# Reviewing a minibinder interface on C. elegans EPAC-1

A lone arginine stands on a loop beside a pair of leucines, in a site whose other charges are negative. The site belongs to Rap guanine nucleotide exchange factor 1 (epac-1) of Caenorhabditis elegans, the target of a helical minibinder of 118 residues. Nothing was measured: all structures and effects on binding were computed.

Target sequence: CGYSVMAGKAEKILEYVLETRIDALGDDISELDVFVEDFILTHDAFMPDNTVCNFLKSYYFRTPYRATRDSITDSCTEEVRCKRRVVQFVYVWCSLLRVNFFLNPVTNSFVEELFCHVIDDRKRLGGMEDILTRIGSIR

Starting binder: DPEETIKLWEEALRLDPEDPFALNYLARAYLGKGQHDRALDVLEKALSIDPDDPYVWNFMGYVYRRMGRLEKAAEHFERAVELAPDDELYLYFLARVYEELGRKEEAEKLYRRARELK

Here is the predicted structure of the unmutated complex.
């Protein structure tokens, strides 16, 4: 039961990182804050790479609801925002770990999988061009 | 499973004591457990193998910054920048620690250099 509580807590921390710290980052990694750096460099202690990747994949495919309005445009915008957050997080992760990110088969294969998902989503979602550029630059 | 992660990389190092991948991941594991001195010991071993690796110098700077040893952090970040002066990320880490040391003008010059490399 302690593992289940710890796993849920770690996922909440990662969700916070995606929604607050990564979302605020924009296109300039030089604005990265200490919280994101600390998470990326130390998460192995409490959240293995495969667990991080599985959560990121789950988050990538979210289709969030708006509480007050039924708007297909608003839903698609939030869906793309979730995808952008994931790709931006992976970009930062790769940038901080450098060659060690790609020598790790778990994270390396995740990038390839994510790239394929972005290509597929570009076919049905507008606003994916910046995301495709960012994931392509990681490769 | 942090203890198993450490055992895994320690075993890899018994088989290949100079594996930089294993050294870096073991240091990350110690850092994640807050065992800063052990992380530094491992990174010092990595420097004894390749003293001109800017990634290892930068990583040691980060560990010192986590310890609150900002002057030591700056020294190690400076070495990483000397070894790779056109690397946006190393410039960013040095600028960040200068800012924390209250050296804001020096930090801003480095932030500007990092942005220009993009």
């Amino acid at each position: 039961c302690g593992y289940s509580v710890m796993a849920g807590k770690a996922e909440k921390i990662l969700e916070y990182v995606l929604e607050t710290r990564i979302d605020a980052l924009g296109d300039d990694i030089s604005e990265l804050d200490v919280f994101v750096e600390d998470f990326i460099l130390t998460h192995d202690a409490f959240m293995p790479d495969n667990t991080v990747c599985n959560f990121l994949k789950s988050y990538y495919f979210r289709t969030p609801y708006r509480a007050t309005r039924d708007s297909i445009t608003d839903s698609c915008t939030e869906e793309v925002r979730c995808k952008r957050r994931v790709v931006q997080f992976v970009y930062v992760w790769c940038s901080l770990l450098r060659v060690n990110f790609f020598l790790n088969p778990v994270t390396n294969s995740f990038v390839e999988e994510l790239f394929c998902h972005v290509i597929d989503d570009r076919k049905r979602l507008g606003g994916m061009e910046d995301i495709l550029t960012r994931i392509g630059s990681i490769r | 499973d942090p203890e198993e992660t450490i055992k895994l990389w320690e075993e890899a190092l018994r088989l290949d004591p100079e594996d930089p991948f294993a050294l870096n991941y073991l240091a990350r594991a110690y850092l994640g457990k807050g065992q800063h001195d052990r992380a530094l010991d491992v990174l010092e071993k990595a420097l004894s193998i390749d003293p001109d690796d800017p990634y290892v110098w930068n990583f040691m700077g980060y560990v010192y910054r986590r310890m609150g040893r900002l002057e030591k952090a700056a020294e190690h970040f400076e070495r990483a920048v000397e070894l790779a002066p056109d690397d946006e990320l190393y410039l960013y880490f040095l600028a960040r620690v200068y800012e924390e040391l209250g050296r804001k003008e020096e930090a801003e010059k480095l932030y500007r250099r990092a942005r220009e490399l993009k």

Each candidate was made from, and compared with, the incumbent, meaning the best design up to that point.

## The central leucines and their acidic border

The first candidate carried N58→F on binder helix 4, where the asparagine had no lasting contact with the target. The edit was predicted to be harmless but no real help, and the incumbent stayed. The phenylalanine found no steady partner either, although small additions appeared elsewhere, including a hydrogen bond from binder Y55 to the backbone of target L96.

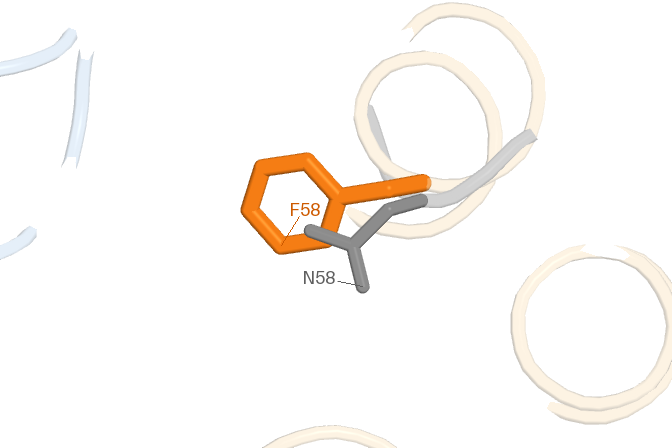
N58→F, with the old side chain gray and the new one orange; target residues, blue in the close-ups, are too distant to appear here. These views use one predicted model apiece and draw its polar contacts as dashes; the description keeps to bonds found in a majority of the models.

N58→Y replaced the same unengaged asparagine with tyrosine. Predicted affinity hardly moved, and the edit was set aside. Y58 hydrogen-bonded to the backbone of target L96, while binder L89 lost that leucine and binder F21 lost target N100. Gains and losses may have cancelled.

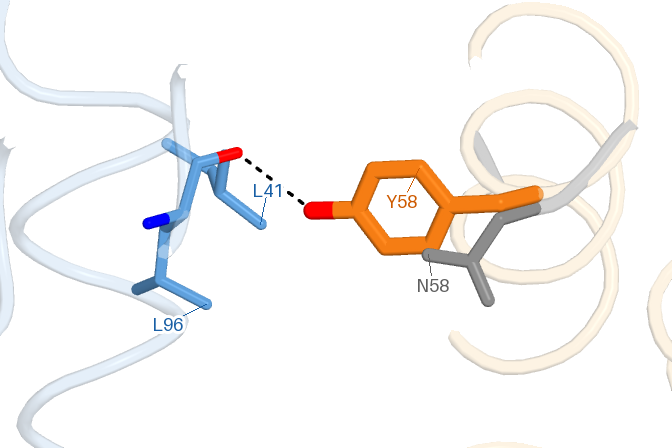
N58→Y beside target L41 and L96.

On helix 6, R96→G removed a binder arginine that formed a salt bridge with target E37 and a hydrogen bond to the backbone of target L32. This candidate was expected to be a far weaker binder and was dropped. It could not be placed reliably on the target. Losing the charge pair is a plausible cause, and glycine may also have loosened the helix.

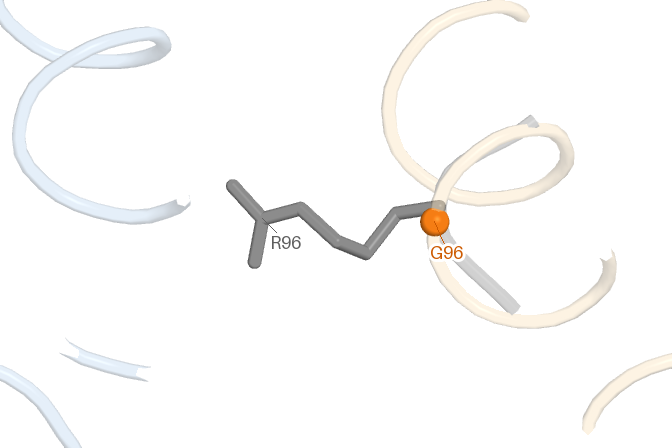
R96→G, with the old binder laid onto the new pose and no target residue near enough to draw.

N58→W put tryptophan in place of the helix 4 asparagine, which still lacked a partner. Predicted affinity rose sharply, and this candidate became the incumbent. W58 lay against target L41 and L96, while binder Y55 gained a hydrogen bond to the target L96 backbone. The large indole probably bridged a hydrophobic gap between the two leucines that the single rings of phenylalanine and tyrosine had not spanned.

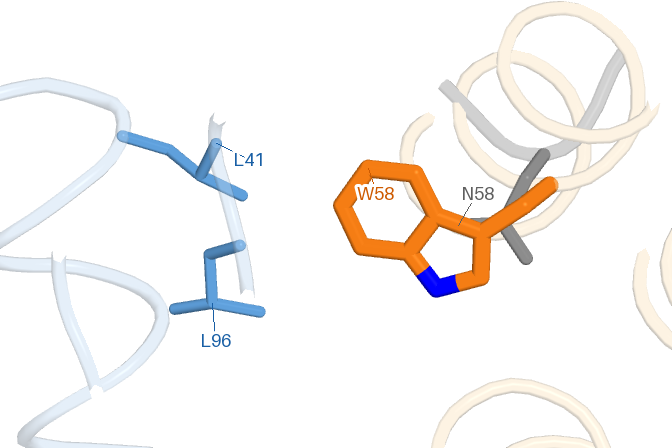
N58→W with target L41 and L96.

## Around target N100 and D38

With W58 in place, N24→T altered a helix 2 residue that rested against target N100. The edit was predicted to be harmful and was not kept. T24 made a hydrogen bond to N100, but binder F21 lost target N104, and binder R28 traded a backbone hydrogen bond at target L41 for one at I40. The new polar contacts apparently did not pay for the disturbance around them.

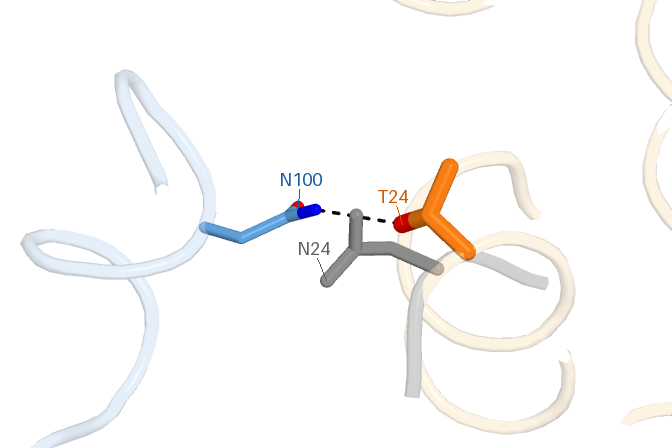
N24→T next to target N100.

Y62→R replaced a helix 4 tyrosine that leaned on target E37 and L41 and hydrogen-bonded to both the side chain and backbone of target D38. Predicted affinity fell steeply, so the tyrosine stayed. No trustworthy bound arrangement emerged. Arginine might seem suited to the nearby acids, but this position probably needed a flat ring to cover the leucine and a hydroxyl to meet the aspartate.

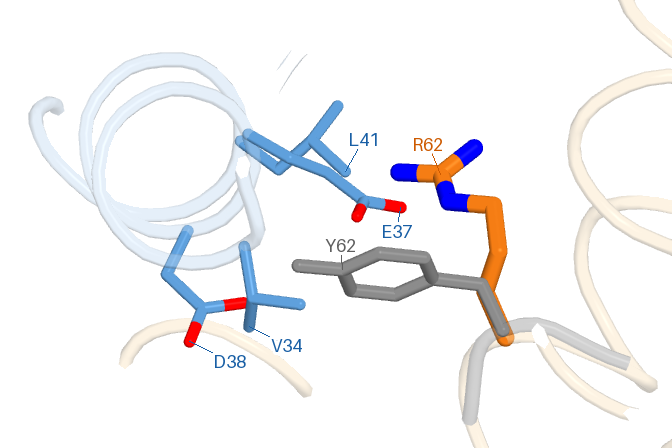
Y62→R among target V34, E37, D38 and L41.

Back on helix 2, N24→Y swapped the asparagine touching target N100 for an aromatic ring. It was expected to hurt, and the incumbent stood. Y24 touched N100 without finding another partner. As with threonine, binder F21 lost target N104 and binder R28 lost the target L41 backbone, suggesting that the ring unsettled its neighbors for little return.

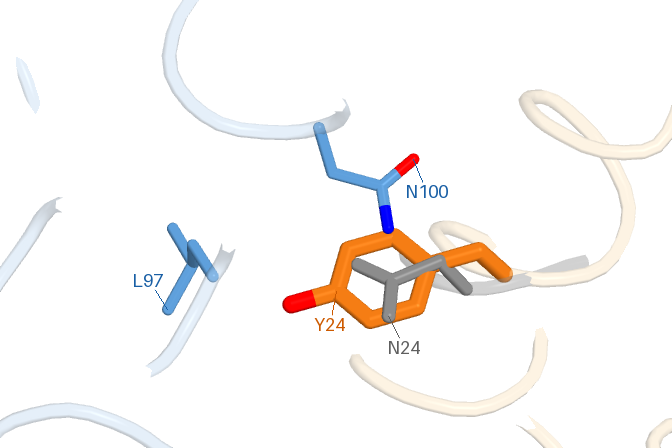
N24→Y near target L97 and N100.

N24→W placed a larger ring at that same contact with target N100. This edit was predicted to be helpful and joined W58 in the incumbent. W24 kept N100 and also reached target L97, which binder R28 ceased to touch, while binder Y25 gained a hydrogen bond to the target N100 backbone. Covering the leucine, which neither threonine nor tyrosine had done, was the likely advantage.

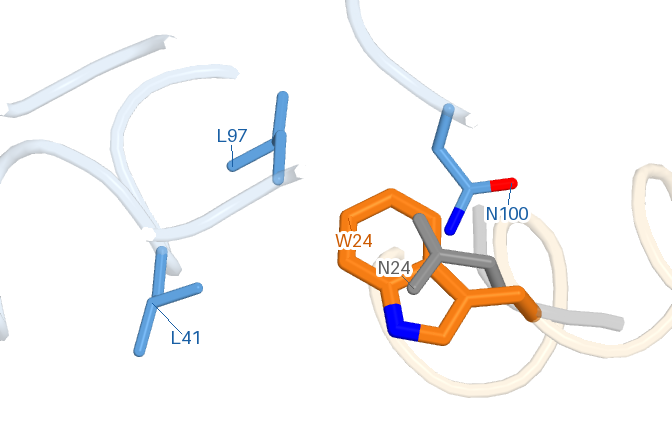
N24→W with target L41, L97 and N100.

## The flanks at target S30 and D44

W24→S + Y92→Q changed two binder aromatics. W24 had covered target L97 and N100, while Y92, on helix 6, lay along target S30, E31 and L32 and hydrogen-bonded to the L32 backbone. The pair was predicted to be very harmful and was discarded. S24 hydrogen-bonded to target N100 but gave up L97, and Q92 touched target I29 and S30, bonding to the S30 backbone. Reduced aromatic packing probably mattered, though the cost could not be divided between the edits.

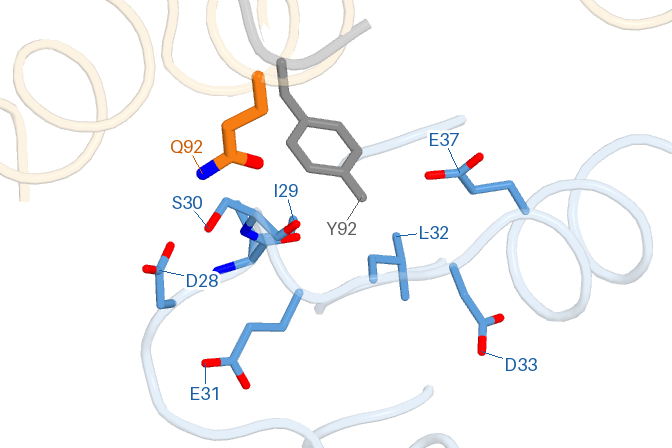
Y92→Q along target D28 through D33, with E37 also drawn.

A29→R + Y92→Q replaced the same loop-facing tyrosine, together with a helix 2 alanine that only grazed target D44. Predicted affinity fell, and neither edit was retained. R29 formed a salt bridge with D44, and Q92 bonded to the target S30 backbone, while binder P2 lost target A45 and binder Y25 lost target N100. The added charge pair seemingly failed to offset the lost packing, but neither edit was examined alone.

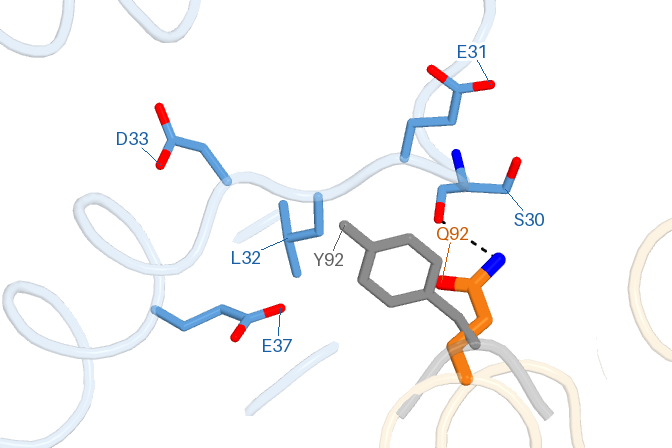
Y92→Q facing target S30 through D33 and E37.

W24→S + G32→Q removed the ring lying on target L97 and N100 and enlarged a helix 2 glycine that just brushed target T42 and A45. The result was expected to be a much weaker binder, leaving the incumbent unchanged. Its position on the target was too uncertain for contacts to be read. Serine may have left a gap, and glutamine may have crowded a close approach.

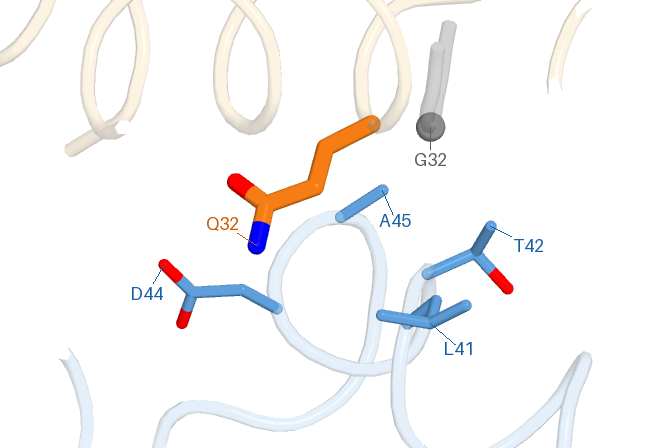
G32→Q near target L41, T42, D44 and A45.

T5→R + Y92→K changed a helix 1 threonine with no persistent target contact, along with the tyrosine lying on target S30 through L32. Predicted affinity rose, and both edits entered the incumbent. R5 formed a salt bridge with target D44, bonded to its backbone and rested against target P48. K92 hydrogen-bonded to the side chain and backbone of target S30. Binder R28 gained a salt bridge with target D49 while losing hydrogen bonds to target I40, L41 and H43. Extra positive charge plausibly suited these acidic flanks, although the benefit could be assigned only to the pair.

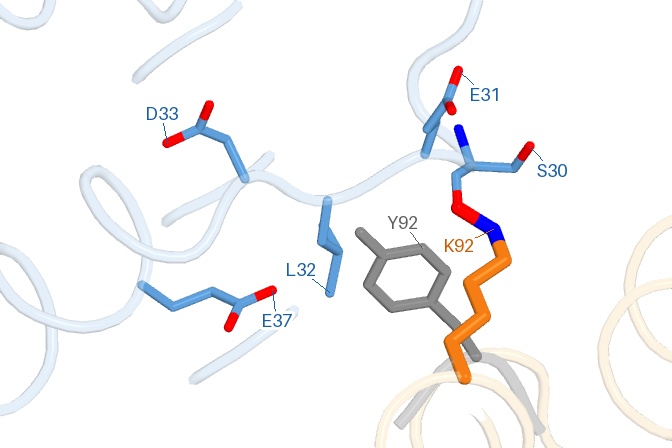
Y92→K beside target S30, E31, L32, D33 and E37.

## Around target R98 and D49

Y55→V + L89→D altered two binder residues that touched target R98. Y55, on helix 4, also lay against target L96 and L97 and hydrogen-bonded to their backbones. The combination was expected to hurt badly and was rejected. No dependable complex was obtained. Valine lacks the tyrosine's reach and hydroxyl, and any attraction between the new aspartate and target R98 presumably could not replace the lost packing.

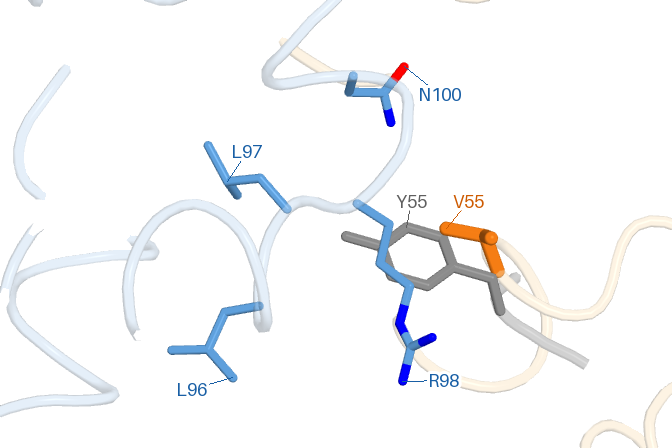
Y55→V with target L96, L97, R98 and N100.

P2→F + R28→Y replaced a helix 1 proline touching target A45 and the helix 2 arginine that paired with target D44 and D49. Predicted affinity fell a long way, and the incumbent held. F2 still touched A45, while Y28 met target L41 and hydrogen-bonded to target N100, which binder Y25 no longer contacted. Losing the arginine's salt bridges was a likely cause, though the proline edit may have contributed.

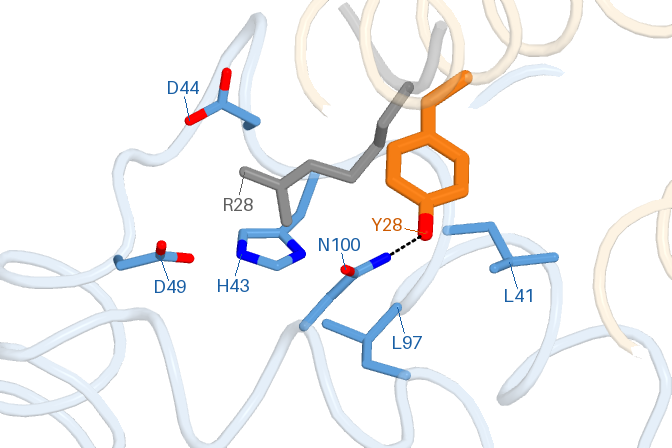
R28→Y amid target L41, H43, D44, D49, L97 and N100.

## The whole interface

The best design carried T5→R + N24→W + N58→W + Y92→K. It was expected to be a far stronger binder than the start, and its interface was modelled with confidence.

Final binder: DPEERIKLWEEALRLDPEDPFALWYLARAYLGKGQHDRALDVLEKALSIDPDDPYVWWFMGYVYRRMGRLEKAAEHFERAVELAPDDELYLKFLARVYEELGRKEEAEKLYRRARELK

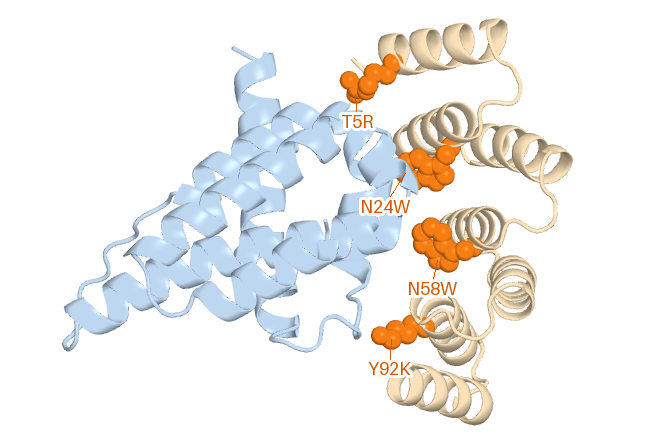
The final complex, with the target pale blue, the binder pale orange and side chains that differ from the start as orange spheres.

The predictions favored an aromatic center over target L41, L96 and L97. Tryptophan at binder position 58 had the strongest support, followed by tryptophan at 24. They also favored keeping binder Y62, which combined packing with hydrogen bonding to target D38, and, on evidence from paired edits, binder Y55 and L89 against target R98.

Around that center, they favored positive side chains: binder R96 facing target E37 and, with less certain individual roles, binder R5 and R28 at target D44 and D49 and binder K92 at target S30. They argued against glycine at binder position 96, arginine at 62, and threonine or tyrosine at 24, and every combination containing binder S24 or Q92 lowered predicted affinity. A new hydrogen bond or salt bridge did not by itself ensure a predicted gain, whereas both single edits that raised predicted affinity added packing against a target leucine.